Designing a minibinder against a PqqD family protein

The target was a PqqD family protein from Nocardioides, or possibly one domain of it.

Target sequence: MTDSGSSAAGVEPDDRAGAGGPADAGTAVWRRATSTAYVESADESDQRVVVLDLDHLELPPYVFEGSAAQIWGCIDGDRTVAEIVHDLAEAFEVPDDVVGPDVREFVDRLRDLGLIVADDVS

Starting minibinder: SSSYFERFPLKAAIEILILKIKELADAEENPEEKEEFLEKLEDLEELLEEIETEEDLEIIEEKVEVLLEKYRDFWEEYKRRKKRRKRR

Computed backbone of the complex, before any changes:
């Protein structure tokens, strides 16, 4: 990943959309889909997660490394995206807005792949 | 074409299936379906041992692909049978 490619996210924040729609990613609690199974690497120096979609075994397994694996580990059915961002930011000792875009982007990708589902309204 | 990196995802996929099939077998009350899960577990555990000792990654990939296709067909049929039971 090049720094200049990542910095392109400096294009417009979502201030324009400040309508505060319902069921925003920031309020949903995320859990792994029931058809999804995974194993974490035992190698403590190199966190990897392998994820398999049991409903689509024709696809190769997904391999998550680094921050992706850490985000996956936070998706436990108990946390919103905002809580995941906060927990990771505290662990890395950086402000929430440093990790927030990457977390939201990855959660959106996992949802699009069908590997996680939103599961909350009270 | 022999890459150590490619072996890890194949082994992990088999380990994942073993864990999932054990879970399903433990929850299954129908003895015939439970036996089917246990047979699948034996096949998966045998393949896992082969992966540990086989040096040719292409042979491993072929065996894993065949086994995954077989379990995909099994999985679809299992889901269909569960639907039929609710209907009766």
């Amino acid at each position: 990943m090049t720094d200049s490619g990542s910095s392109a996210a400096g294009v417009e924040p979502d201030d324009r959309a400040g309508a505060g729609g319902p069921a925003d990613a920031g309020t949903a609690v995320w859990r792994r889909a029931t058809s999804t199974a995974y194993v974490e690497s035992a190698d403590e120096s190199d966190q990897r997660v392998v994820v398999l979609d049991l409903d689509h075994l024709e696809l190769p397994p997904y391999v998550f490394e680094g921050s992706a694996a850490q985000i996956w580990g936070c998706i436990d059915g108990d946390r919103t995206v905002a809580e995941i961002v906060h927990d990771l930011a505290e662990a890395f000792e950086v402000p929430d807005d440093v990790v927030g875009p990457d977390v939201r982007e990855f959660v959106d990708r996992l949802r699009d792949l069908g590997l996680i589902v939103a599961d909350d309204v009270s | 074409s022999s890459s150590y990196f490619e072996r890890f995802p194949l082994k992990a996929a088999i380990e994942i299936l073993i864990l999932k099939i054990k879970e399903l077998a433990d929850a299954e009350e129908n003895p015939e379906e439970k036996e089917e899960f246990l047979e699948k577990l034996e096949d998966l555990e045998e393949l896992l041992e082969e992966i540990e000792t086989e040096e040719d990654l292409e042979i491993i990939e072929e065996k894993v692909e065949v086994l995954l296709e077989k379990y995909r067909d099994f999985w679809e049929e299992y889901k269909r049978r569960k639907k039929r039971r609710k209907r009766r």

Every structure and every effect on binding described here was computed, and none was measured.

We begin with A12K, in the binder's first helix, where Ala12 rested against the target's Val50. This replacement was predicted to be damaging. The mutant could not be placed reliably on the target, probably because a long, charged side chain fitted poorly where a methyl group had met a hydrophobic strand.

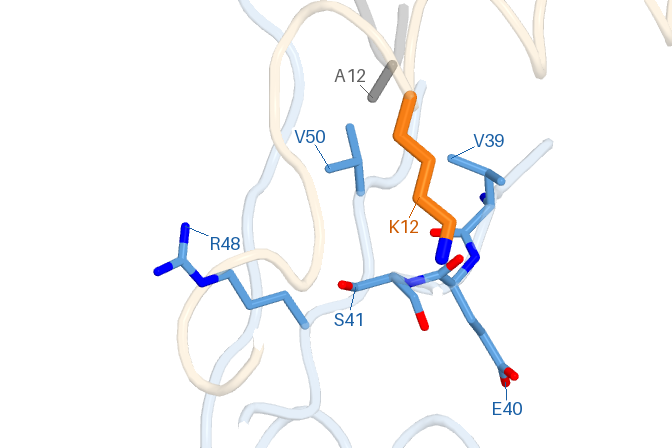
A12K overlaid on the earlier pose near target Arg48 and Val50, with the old side chain gray, the new one orange and target residues blue. Here and below, any dashes link polar atoms that lie close in one sampled model; the text counts only contacts that most of the models share.

The next mutant combined F8D, P9M and W75H. Phe8 had lain against the target's Arg48 and Val50, and Pro9 against its Val63, while Trp75, in the third helix, touched target Leu54 and hydrogen-bonded to its backbone and to Asp55. The mutant came out behind, with no dependable binding geometry. Losing two large aromatic side chains may have cost too much packing, but the three effects could not be separated.

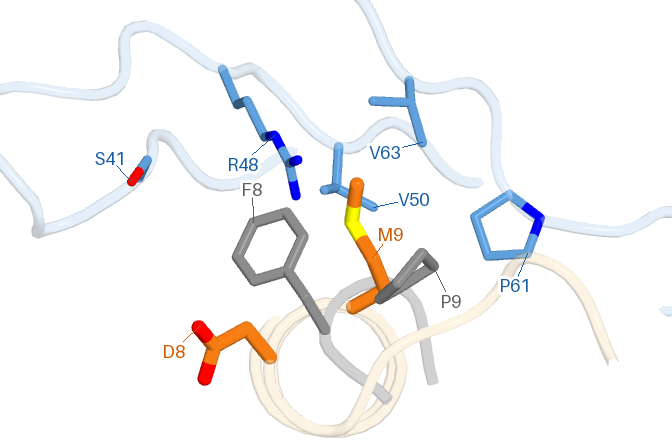
F8D and P9M near target Arg48, Val50 and Val63.

K79Y altered a third-helix lysine that formed a salt bridge with Asp55 in a target loop. The prediction put it behind, and its placement was uncertain. Tyrosine has no positive charge to offer an aspartate, which was the likely reason.

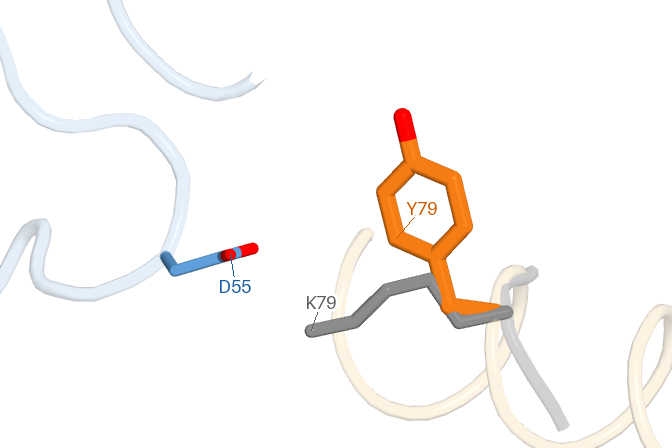
K79Y overlaid on the earlier pose beside target Asp55.

Then came A13V, L17E and L68I together. Ala13 had grazed the target's Leu52 and Pro61, Leu17 had sat against its Leu52, and Leu68 had just reached its Leu57. The combination was predicted to be damaging and yielded no convincing complex. A carboxylate facing a leucine was a plausible culprit, though it was not tested alone.

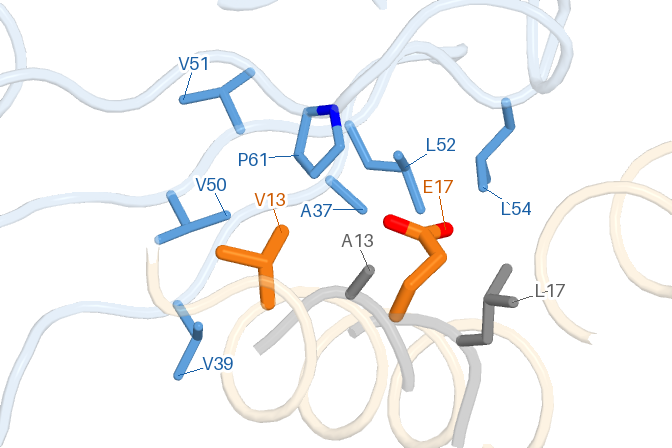
A13V and L17E overlaid on the earlier pose near target Leu52 and Pro61.

Y71F removed the hydroxyl from a third-helix tyrosine that only brushed the target's Leu57. It came out far ahead in the prediction and became the working design. Phe71 nestled against both Leu54 and Leu57 of the target, suggesting that this leucine-rich loop preferred a wholly nonpolar ring. The binder also shifted: its Lys20 gained hydrogen bonds to the backbone of target Thr34 and Thr36 and touched Ala37, while binder residues 8, 9 and 12 lost contacts.

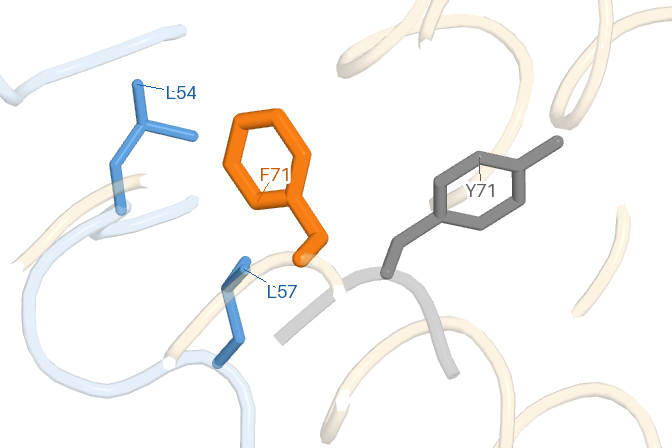
Y71F beside target Leu54 and Leu57.

On that background, L24E changed a first-helix leucine in glancing contact with the target's Thr34. It was predicted to be damaging. Glu24 found no lasting partner, and the binder moved, regaining some earlier contacts but losing the Lys20 hydrogen bonds and Trp75's contact with target Ser35. The cost may therefore have been indirect.

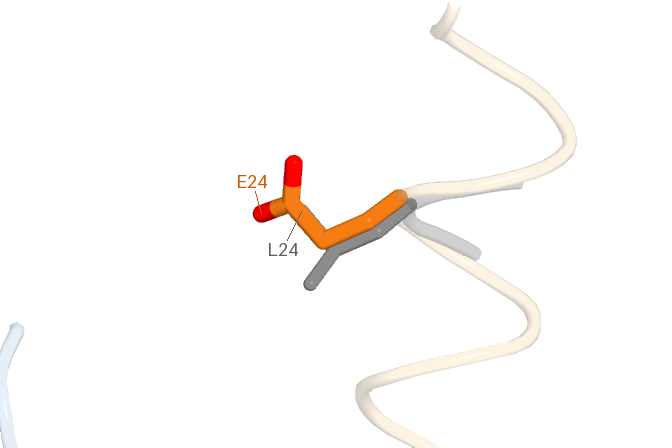
L24E with the old binder overlaid on the new pose and no target residue close enough to draw.

Another mutant carried L19K, L24M and F71Y. Leu19 and Leu24 had lightly touched the target's Val39 and Thr34, respectively, and Phe71 had lain against its Leu54 and Leu57. This one fell far behind, without a trustworthy pose. Restoring the hydroxyl presumably undid the earlier gain, although the other replacements may have contributed.

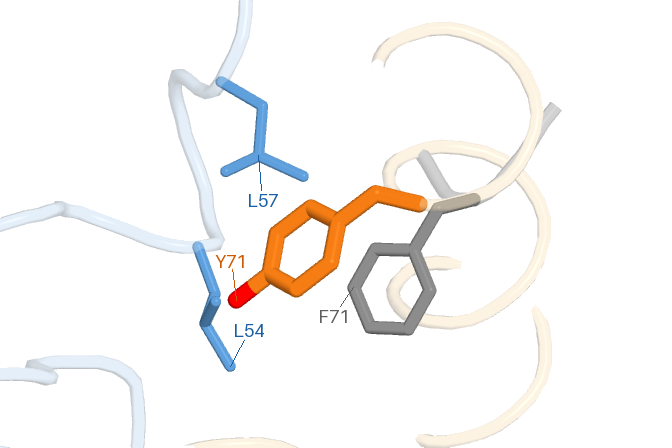
F71Y overlaid on the earlier pose beside target Leu54 and Leu57.

K20L replaced the first-helix lysine that hydrogen-bonded to the backbone of target Thr34 and Thr36 and lay along Thr36, Ala37 and Leu54. It was predicted to be severely damaging, and no clear binding mode remained. Leucine offers hydrophobic surface but lacks lysine's reach and charged tip, either of which may have mattered.

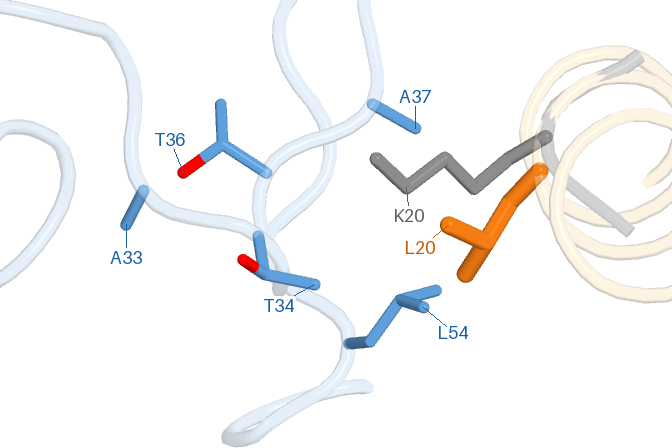
K20L overlaid on the earlier pose near target Thr34, Thr36, Ala37 and Leu54.

I16Y took us to the middle of the first helix, where Ile16 sat on the target's strands among Ala37, Tyr38, Val39, Val50 and Leu52. The mutant came out far behind and could not be positioned with confidence. A rigid ring with a polar end was probably too bulky for this snug hydrophobic site.

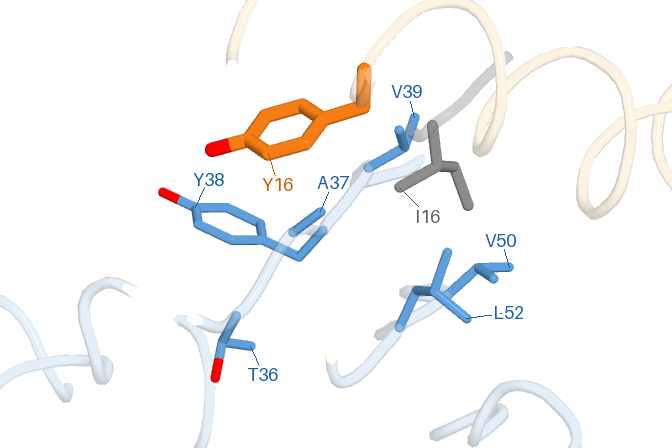
I16Y among target Ala37, Tyr38, Val39, Val50 and Leu52.

With L68K we returned to the third-helix leucine that skimmed the target's Leu57. The replacement was predicted to be advantageous and joined Phe71 in the working design. Lys68 hydrogen-bonded to the backbone of target Leu57, something leucine's side chain cannot do, and this likely helped. The pose shifted again, bringing binder Ala12, Ala13 and Leu17 against target Val50, Leu52 and Leu57, respectively, while Lys20 gave up its hydrogen bonds and its contact with target Ala37.

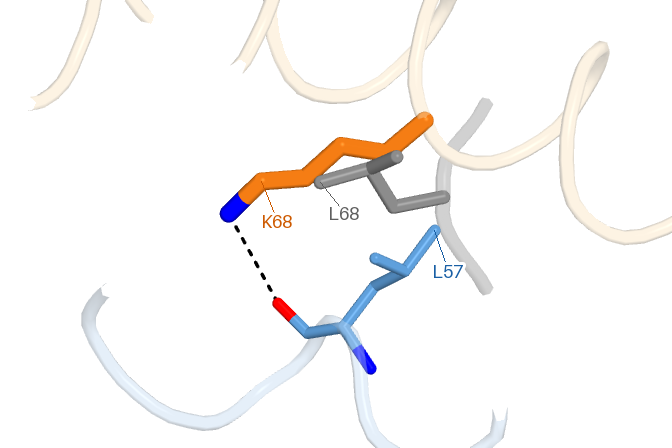
L68K beside target Leu57.

S3K, W75M and K79R were then made together. Ser3 had no persistent target contact, Trp75 lay on the target's Ser35 and Leu54 and hydrogen-bonded to its Asp55, and Lys79 paired with that same aspartate. The prediction placed this mutant far behind. Arg79 kept the salt bridge and Lys3 stayed clear of the target, but Met75 retained none of the tryptophan's contacts. That pointed to the lost indole, with its broad face and hydrogen-bond donor, without proving it.

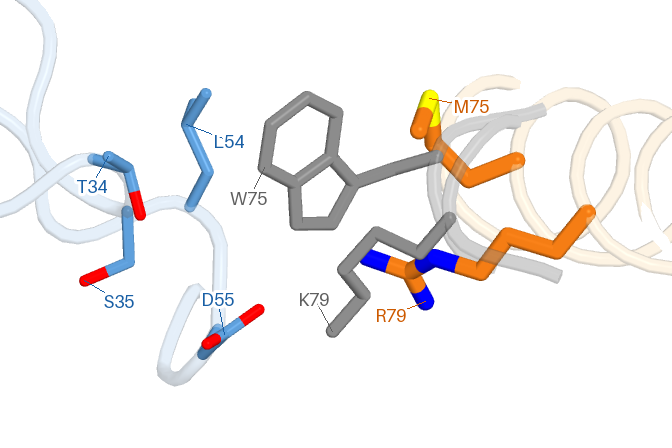
W75M and K79R near target Ser35, Leu54 and Asp55.

R72A shortened a third-helix arginine that had touched the target's Leu57 in the starting design but now had no regular partner there. It was predicted to be highly damaging. Ala72 grazed target Leu57, and binder Leu17 lost its contact with that residue. These small changes did not explain so large an effect.

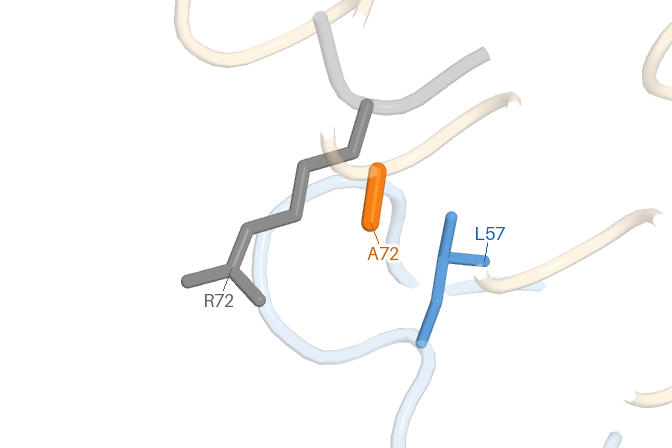
R72A near target Leu57.

K20L was tried again on the newer working design, where Lys20 touched only the target's Leu54. It came out far behind, with no reliable placement. Since the backbone hydrogen bonds were already absent, their loss could not be the whole explanation. The lysine's length or charge seemed to matter in both poses.

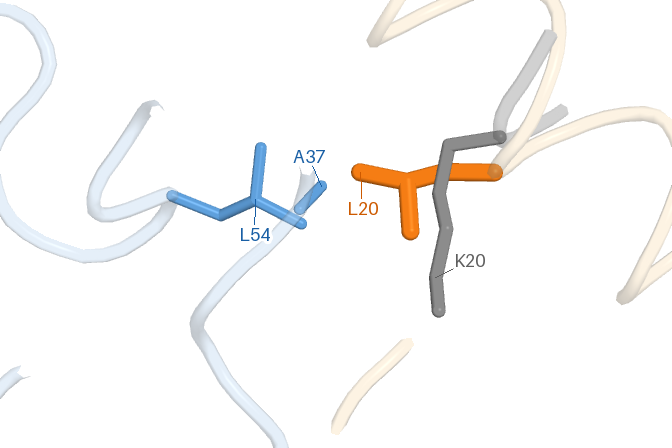
K20L overlaid on the earlier pose near target Ala37 and Leu54.

A13E, E15L and I16M all fell in the first helix. Ala13 had rested on the target's Leu52, Glu15 had no stable contact, and Ile16 filled the hydrophobic site on the strands. Together they were predicted to be damaging. Met16 kept the isoleucine's contacts and added target Val51, Leu15 stayed unengaged, and Glu13 only skimmed target Leu52 and Pro61. As the binder shifted, Lys20 recovered its hydrogen bonds, but Lys68 lost its own and Ala12 left target Val50. A charge beside nonpolar residues may have been unwelcome, though no single replacement could be blamed.

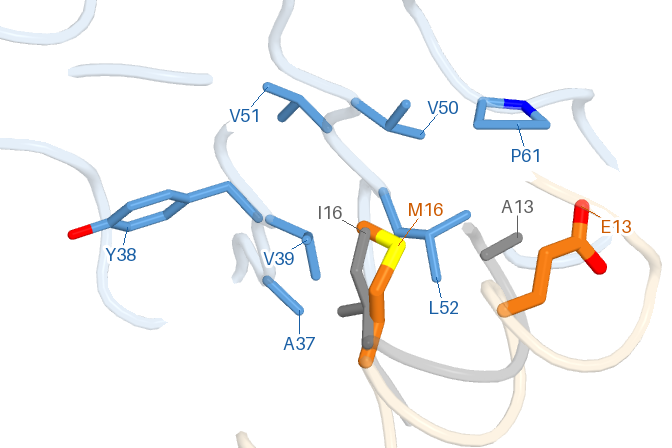
A13E and I16M near target Val39, Val50, Val51, Leu52 and Pro61.

F8S, P9I and A13Q changed the early turns of the same helix. By then Phe8 had no consistent target contact, while Pro9 touched the target's Pro61 and Ala13 its Leu52. This mutant came out ahead in the prediction, and all three replacements entered the working design. Ser8 hydrogen-bonded to target Arg48, Ile9 settled on target Val50 and Val63, and Gln13 lay across target Leu52 and Pro61. Binder Leu19 also gained target Val39, while Leu17 lost target Leu57. Fuller coverage of the nonpolar surface, with a hydrogen bond at its edge, plausibly explained the gain, but the credit belonged to the set.

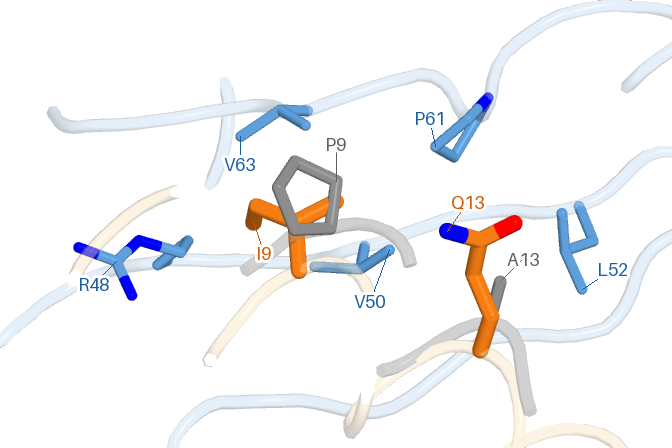
P9I and A13Q near target Val50, Leu52, Pro61 and Val63.

E76A removed a third-helix negative charge that sat close to the target's negative Asp55. It was predicted to be tolerated, with no real change, and was not kept. Ala76 made no lasting contact. Any repulsion had perhaps been weak, or offset by the binder's nearby Lys79.

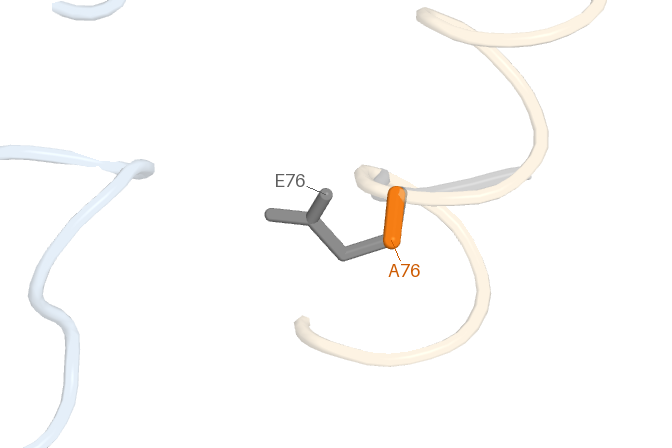
E76A with the old binder overlaid on the new pose and no target residue close enough to draw.

T53V changed a second-helix threonine with no sustained target contact. It came out about level, and the working design stayed as it was. Val53 was equally uninvolved, as one might expect of a similarly sized residue outside the interface.

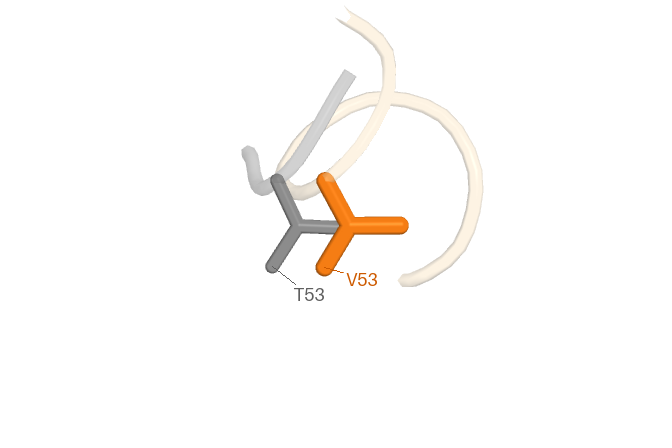
T53V, with no target residue close enough to draw.

The best design overall thus carried F8S, P9I, A13Q, L68K and Y71F. It came out far ahead of the start in the prediction, with a confidently modelled interface.

Final minibinder: SSSYFERSILKAQIEILILKIKELADAEENPEEKEEFLEKLEDLEELLEEIETEEDLEIIEEKVEVLKEKFRDFWEEYKRRKKRRKRR

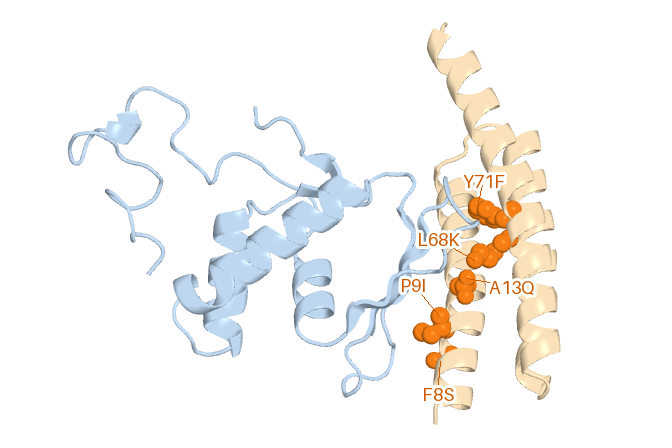
The whole final complex, with the target pale blue, the binder pale orange and the side chains that differ from the start as orange spheres.

So what did this target want? Along its strands, the predictions favored a largely hydrophobic first helix: Ile16 at the center, a small Ala12 over target Val50, and Ile9, Leu17 and Leu19 around them. Ser8 and the uncharged Gln13 suited the margins, though they were only tested together with Ile9. At the target's loop, the predictions favored binder Phe71 against Leu54 and Leu57, Lys68 donating a hydrogen bond to the backbone, Trp75 bridging Ser35, Leu54 and Asp55, and a positive residue at 79 facing Asp55. They also favored keeping the binder's Lys20 and Arg72, for reasons the contacts did not fully reveal.

In the binder, they argued against lysine at 12, tyrosine at 16, 71 or 79, leucine at 20, glutamate at 24 and alanine at 72. Less certainly, since these changes came in groups, they discouraged glutamate at 13 or 17 and any smaller substitute for Trp75.